# Editing an antibody Fv against a DUF3253 domain-containing protein

Target, a DUF3253 domain-containing protein from Dikarya: MSFLEKKILAMTEAREYPKTICPSEVARALTEDELHSLDCSDWRAAMDPIRREAWSLKERSLLDITQKGEVVAAHDLDEIHGPVRLRRIPEGSGSQQDP

Starting Fv, its heavy (HC) and light (LC) chains each numbered sequentially: VH: DVQLQESGPSLVKPSQTLSLTCSVTGDSVSLGLWSWIRKFPGNRLEYMGYVRLFGKIGYNPSLKSRISITRDTSKNQYYLDLNSVTTEDTATYYCANGGLRYWGQGTLVTVSA VL: DIVLTQSPATLSVTPGNSVSLSCRASQSVGDLLHWYQQKSHESPRLLIKYANISLSGIPSRFSGSGSGTDFTLSINSVETEDFGMYFCQQANSFPVTFGGGTKLEIK

Backbone model:
Amino acid sequence: MSFLEKKILAMTEAREYPKTICPSEVARALTEDELHSLDCSDWRAAMDPIRREAWSLKERSLLDITQKGEVVAAHDLDEIHGPVRLRRIPEGSGSQQDP
Amino acid sequence: DVQLQESGPSLVKPSQTLSLTCSVTGDSVSLGLWSWIRKFPGNRLEYMGYVRLFGKIGYNPSLKSRISITRDTSKNQYYLDLNSVTTEDTATYYCANGGLRYWGQGTLVTVSA
Amino acid sequence: DIVLTQSPATLSVTPGNSVSLSCRASQSVGDLLHWYQQKSHESPRLLIKYANISLSGIPSRFSGSGSGTDFTLSINSVETEDFGMYFCQQANSFPVTFGGGTKLEIK
């Protein structure tokens, strides 16, 4: 399990449903060591790795990808054009229990 | 590919604790959301609860005093404990990931004297 | 808890014909309504999420529609492998709940 998956999931889980995060929030949260391990010179270079990882997470039902407030219906990452948002999976908006 | 598999006893006596294990491959139980669902005779499905990222839990209020869901990230497993069972707890028990896309095969647990 | 009422309880159909399965929620669930198929001796299979989004690999003859309280799963030209149970599930309010199911069987 890569550090990128963990960071994406941690950030989306921290954002209360139905709010979203954008991939650039994840990119800007990467440390210099993390950027280096991705062979990225800056956070902008990390946008493609993050987009691919978010798609992998969406295919595993670990988060939703949205555009303009709607969950994307695409079955292939190459079909998605333009900005996307990342959202936690809703399991109801009612009471939550924390450990 | 995410795969889940339930394991545990198929017969439990009334008043005992029903304990099941879900073994997960293809993903980490430390990430995301992991659920238990059961299906009663007569095809009624009931969502029992979850454990999710940071160890947060949510239990169906109908089971709150009896249910515990925990995980062991080193074994990549999560668990269901249901205390003080009665014959009304006889059901097929499923584990599933968040979004309920990937389900285990299900395990029938009969509660009988 | 949000109650989901599915109708009819049993739907008998000749293969090749089209059917619609109804799910009604006791209060609005927006588009947070999912559809599952469960065949004998199998676990549930997610067909449609968020009222109308088909999962990868689901035959195009399956489609979903509706919002709020009234939802429909449509199956165009039913095939023999489609017989089994169909459940709706809401994800709007915790605990998430399932409908009572519709049994699709051969006429």

All structures and binding outcomes here are computed predictions, not measurements.

## HC R52E, LC Y50Q and LC N92T

What do HC R52E, LC Y50Q and LC N92T do to the starting template?

Prediction: Affinity is expected to fall sharply. In the template, HC Arg52 forms a salt bridge with target Glu13, LC Tyr50 hydrogen-bonds to target Asp64, and LC Asn92 pairs backbones with target Ser93. The variant cannot be placed reliably, so repulsion between the glutamates is only a plausible cause.

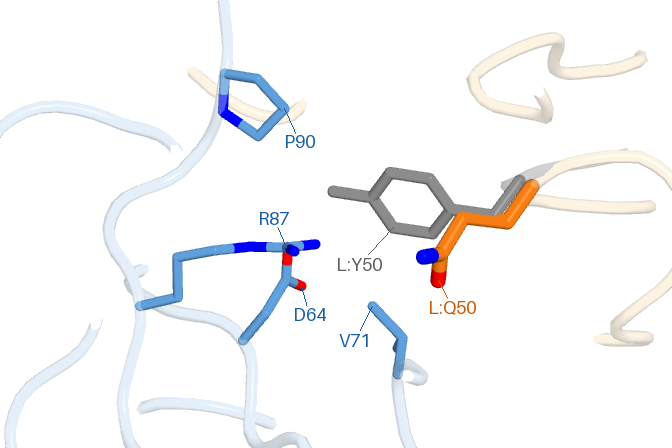
LC Y50Q is overlaid on the earlier pose near Asp64, Val71 and Pro90, with the old side chain gray, the new one orange and target residues blue. These views use one predicted model apiece and draw its polar contacts as dashes; the text follows the consensus of the predictions, so the two can differ.

## HC L31V and HC Y59L

How do the smaller side chains of HC L31V and Y59L fare?

Prediction: The calculation favors them, and this variant becomes the template. HC Val31 keeps leucine's packing against target Lys6 and Leu9 but loses Met1. HC Leu59 gives up a hydrogen bond to target Gln97, while LC Ser56 gains one to target Glu59. These exchanges do not clearly explain the gain.

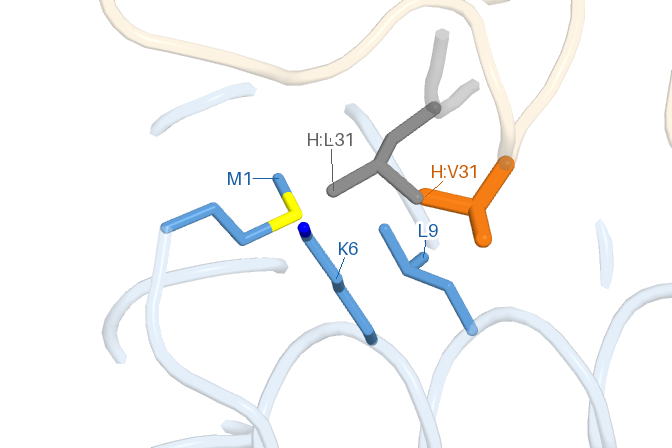
HC L31V is shown with target Met1, Lys6 and Leu9.

## LC L32R and LC S56T

What follows from combining LC L32R with S56T?

Prediction: Expected affinity is about the same, and the template stays. LC Arg32 rests against target Tyr17 and Pro90, which leucine only grazed. LC Thr56 trades serine's hydrogen bonds with target Glu59 and His75 for bonds to Pro99. The pose differs, so these are not simple local effects.

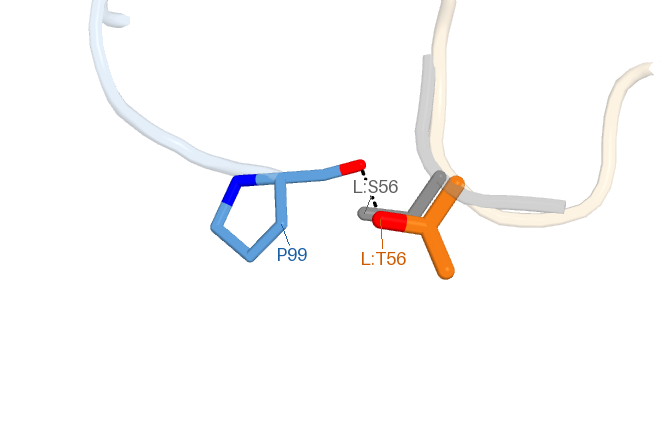
LC S56T is shown near target Pro99, with the old binder overlaid on the new pose.

## HC F54Y, HC Y102L and LC Y50H

Can three aromatic positions take HC F54Y, HC Y102L and LC Y50H?

Prediction: The variant is strongly disfavored by the calculation. HC position 54 remains peripheral, but HC Leu102 loses tyrosine's packing on target Arg60. LC His50 keeps target Val71 while losing Asp64 and Pro90, probably because it lacks tyrosine's reach.

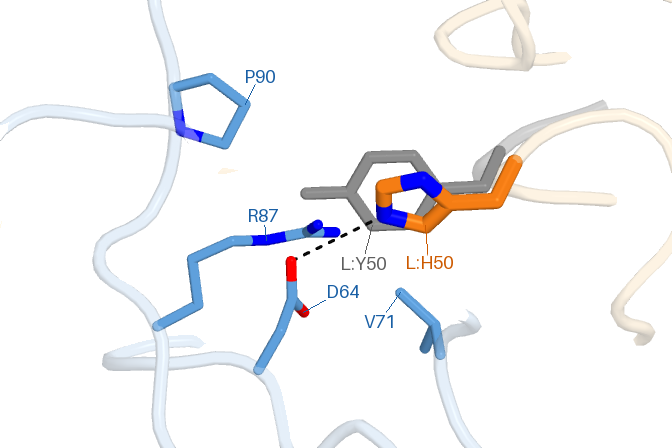
LC Y50H is shown with target Asp64, Val71, Arg87 and Pro90.

## HC L33Y and LC V96R

What happens when HC L33Y and LC V96R add polar groups?

Prediction: The pair is expected to enhance affinity and is carried forward. Both old residues simply lay against target Glu91. HC Tyr33 keeps that contact, adds target Ile89 and hydrogen-bonds to the Pro90 backbone, as does LC Arg96. Long hydrogen-bond donors seem to suit this loop's available carbonyl, though the credit cannot be divided.

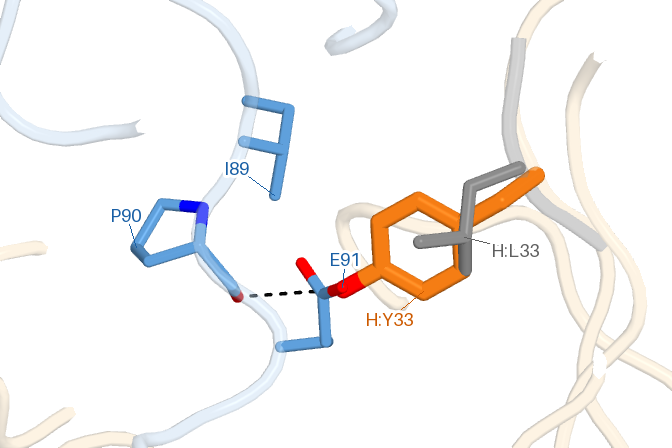
HC L33Y is shown with target Ile89, Pro90 and Glu91.

## HC V31T, HC Y102W and LC R96K

Do the conservative edits HC V31T, HC Y102W and LC R96K matter?

Prediction: Computed affinity is essentially unchanged, so the template stands. HC Thr31 loses target Leu9, HC Trp102 leaves Arg60, and LC Lys96 swaps the Pro90 bond for packing on Glu91. New contacts from HC Phe54 to target Ala10 and Glu13 may compensate.

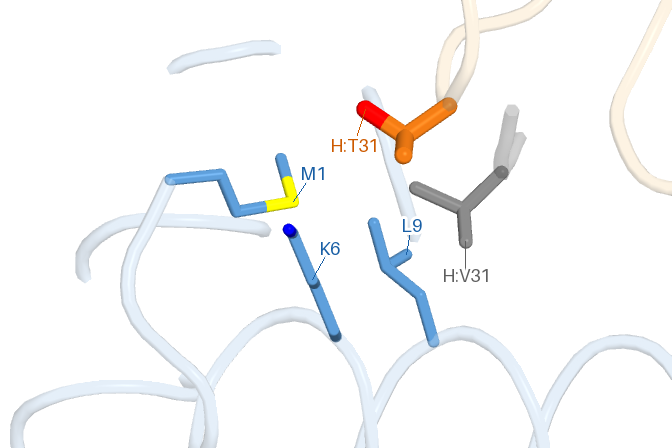
HC V31T is shown with target Met1, Lys6 and Leu9.

## HC G98D and HC G99K

How does CDR-H3 respond to the charges of HC G98D and G99K?

Prediction: Expected affinity is much lower. The glycines sat lightly against target Ile89. HC Asp98 only brushes target Ser61, and although HC Lys99 forms a salt bridge with target Asp64, the pose shifts and HC Asp27 loses packing on target Met1 and Arg60. The loop may lack room for these side chains.

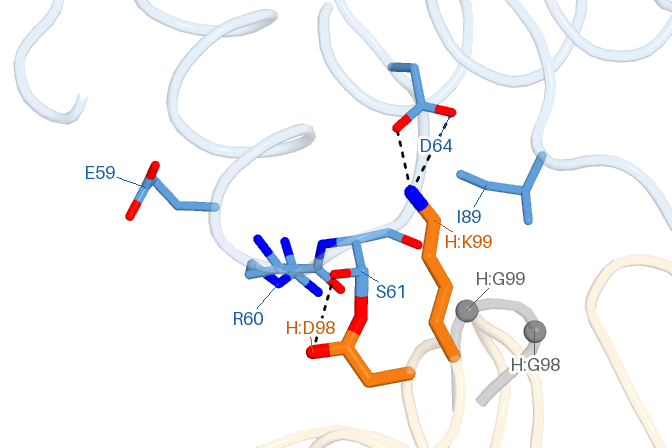
HC G98D and G99K are shown with target Ser61, Asp64 and Ile89.

## HC G32Y and HC Y33I

What if HC G32Y and Y33I move a tyrosine along CDR-H1?

Prediction: This is expected to reduce affinity. Where glycine made little contact, HC Tyr32 reaches target Met1, Leu9 and Leu62 and hydrogen-bonds to Arg60. However, HC Ile33 keeps only target Ile89, dropping Pro90 and Glu91, and HC Arg52 loses its Glu91 salt bridge. The hold on that loop may matter more than the added packing.

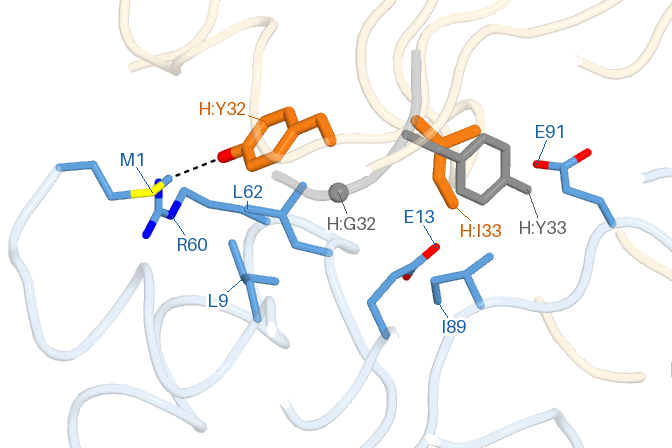
HC G32Y and Y33I are shown with target Leu9, Arg60, Ile89 and Glu91.

## HC L53F and LC Y50L

Where do the hydrophobic replacements HC L53F and LC Y50L lead?

Prediction: They are predicted to destabilize the complex greatly. In a shifted pose, HC Phe53 lies against target Leu9 and Leu62 instead of Ala10 and Glu13. LC Leu50 retains only target Val71, having no hydroxyl to offer Asp64.

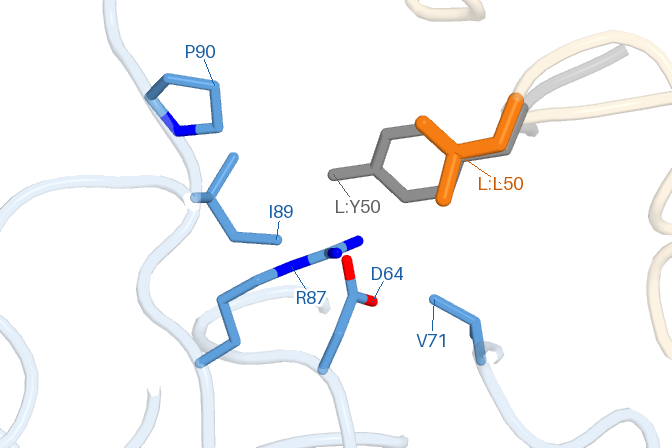
LC Y50L is shown with target Asp64, Val71 and Pro90.

## LC N92Y and LC F94Y

How does CDR-L3 take LC N92Y and F94Y?

Prediction: Computed affinity drops steeply. LC Tyr92 preserves asparagine's bonds to target Ser93, but LC Tyr94 loses phenylalanine's Gly92 packing and Ser93 backbone bond. HC Tyr50 also loses its bond to target Ser95. Extra bulk may disturb the close fit along this stretch.

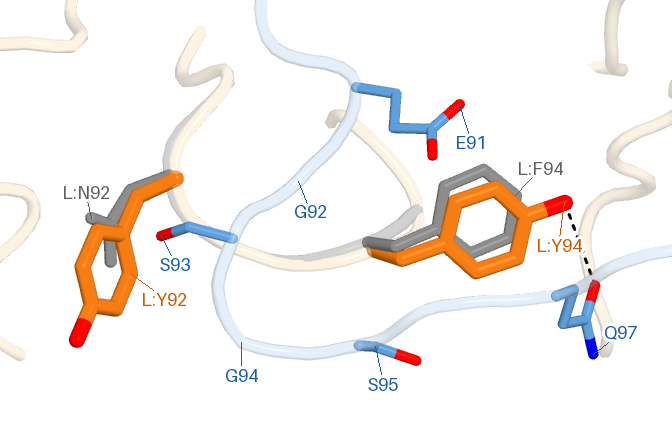
LC N92Y and F94Y are shown with target Gly92, Ser93 and Ser95.

## HC D27Q and LC Y50M

What is the effect of HC D27Q alongside LC Y50M?

Prediction: The calculation heavily disfavors the pair. No dependable pose emerges, leaving the new contacts unknown. Chemically, glutamine cannot reproduce HC Asp27's salt bridge with target Arg60, and methionine cannot replace LC Tyr50's hydrogen bond to target Asp64.

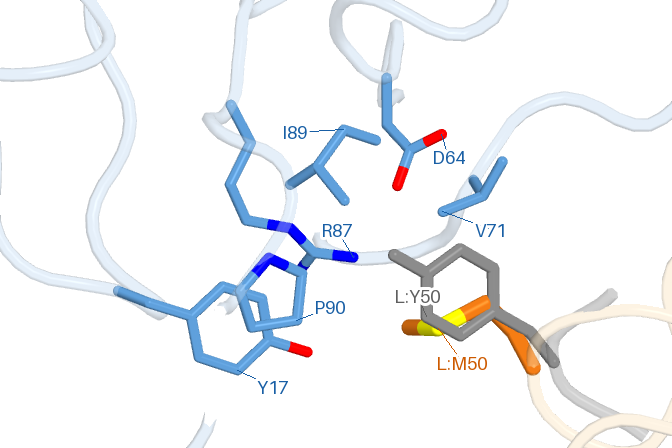
LC Y50M is shown with target Asp64, Val71 and Pro90.

## HC Y33G and LC Y50W

What comes of shrinking one tyrosine with HC Y33G and enlarging another with LC Y50W?

Prediction: Modelled affinity is far lower. HC Gly33 abandons target Ile89, Pro90 and Glu91, while LC Trp50 holds Val71 but not Asp64 or Pro90. A larger ring apparently does not replace a well-placed hydroxyl, although either edit could account for the drop.

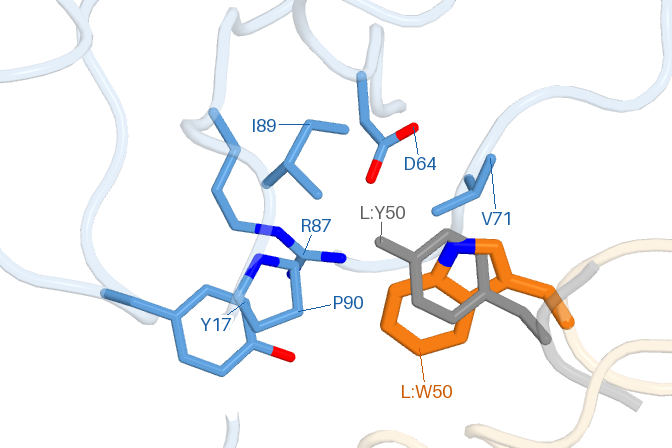
LC Y50W is shown with target Asp64, Val71 and Pro90.

## HC G32V, HC L59Y and HC G99A

What do HC G32V and G99A achieve with the reversion HC L59Y?

Prediction: They are predicted to stabilize the complex, giving a new template. HC Val32 grazes target Met1 and Leu9 as well as Glu13, HC Tyr59 brushes Gln97, and HC Ala99 keeps glycine's faint contacts with Ser61 and Ile89. Such light contacts explain little. Replacing glycines may steady the loops, and HC Phe54 gains packing on target Ala10 and Glu13.

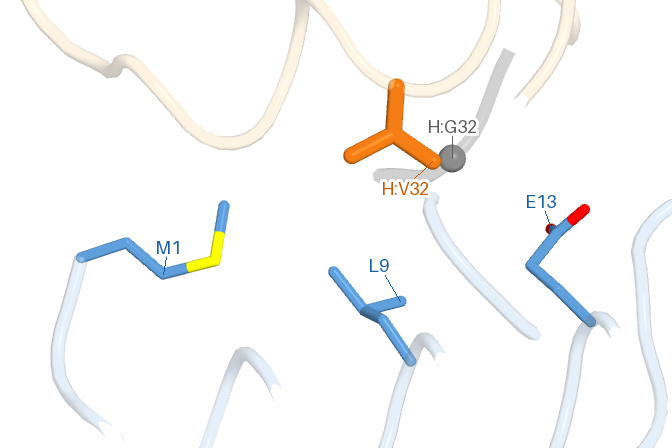
HC G32V is shown with target Met1, Leu9 and Glu13.

## HC V32G and LC L55I

What happens when HC V32G restores a glycine, together with LC L55I?

Prediction: Expected affinity hardly moves, and the template is kept. HC Gly32 exchanges valine's light contacts for a brush with target Leu62, and LC Ile55 loses a marginal contact with target His75. This suggests that HC Val32 was not essential to the previous gain.

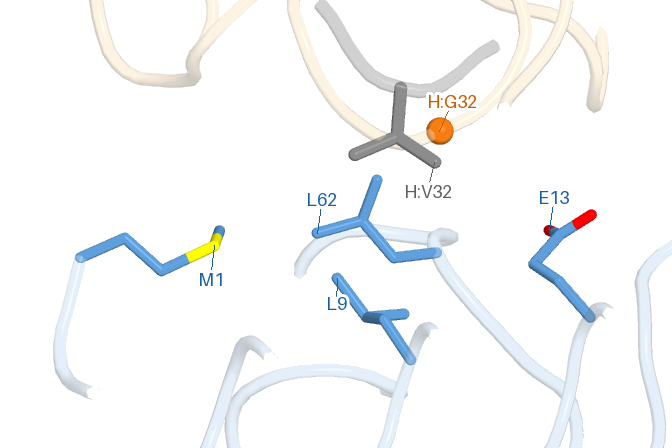
HC V32G is shown with target Met1, Leu9, Glu13 and Leu62.

## LC S54L and LC R96V

How does LC S54L fare with the reversion LC R96V?

Prediction: The pair is expected to reduce affinity markedly. LC position 54 grazes target His75 either way. LC Val96 loses arginine's bond to the target's Pro90 backbone, and HC Tyr50 loses its bonds to target Glu91 and Ser95. Since lysine was tolerated, length and positive charge may matter more than that particular Pro90 bond.

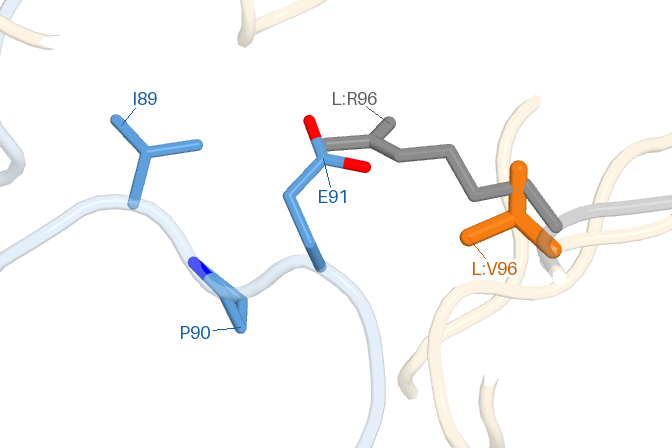
LC R96V is shown with target Ile89, Pro90 and Glu91.

## The resulting design

The best design carries HC L31V, G32V, L33Y and G99A with LC V96R. Its predicted affinity is far higher than the start's, and its interface is modelled with confidence.

Its sequence is: VH: DVQLQESGPSLVKPSQTLSLTCSVTGDSVSVVYWSWIRKFPGNRLEYMGYVRLFGKIGYNPSLKSRISITRDTSKNQYYLDLNSVTTEDTATYYCANGALRYWGQGTLVTVSA VL: DIVLTQSPATLSVTPGNSVSLSCRASQSVGDLLHWYQQKSHESPRLLIKYANISLSGIPSRFSGSGSGTDFTLSINSVETEDFGMYFCQQANSFPRTFGGGTKLEIK

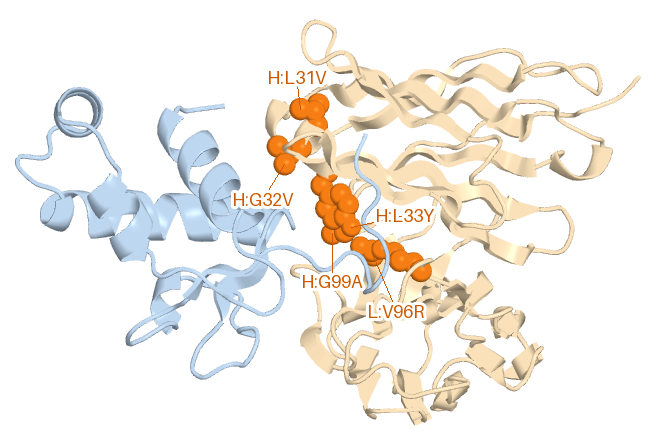
The whole final complex shows the target in pale blue, the binder in pale orange and side chains that differ from the start as orange spheres.

## What this target wants

The predictions favor a close hold on the target's Ile89 to Ser95 loop: tyrosines at HC 33 and 50, a long basic side chain at LC 96, and backbone pairing through LC Ala91, Asn92 and Phe94. They also favor LC Tyr50, which combines a hydrogen bond to target Asp64 with packing on Val71 and Pro90. Every variant replacing it is strongly disfavored, though each carries other edits too.

Around these, the favored design matches charges, with HC Arg52 meeting target Glu13 and Glu91, and HC Asp27 meeting Arg60. Hydrophobic HC Leu53 and Phe54 cover the target's helix near Ala10. The calculations argue for keeping those salt bridges and for avoiding large or charged residues at HC 98 and 99, or paired tyrosines at LC 92 and 94.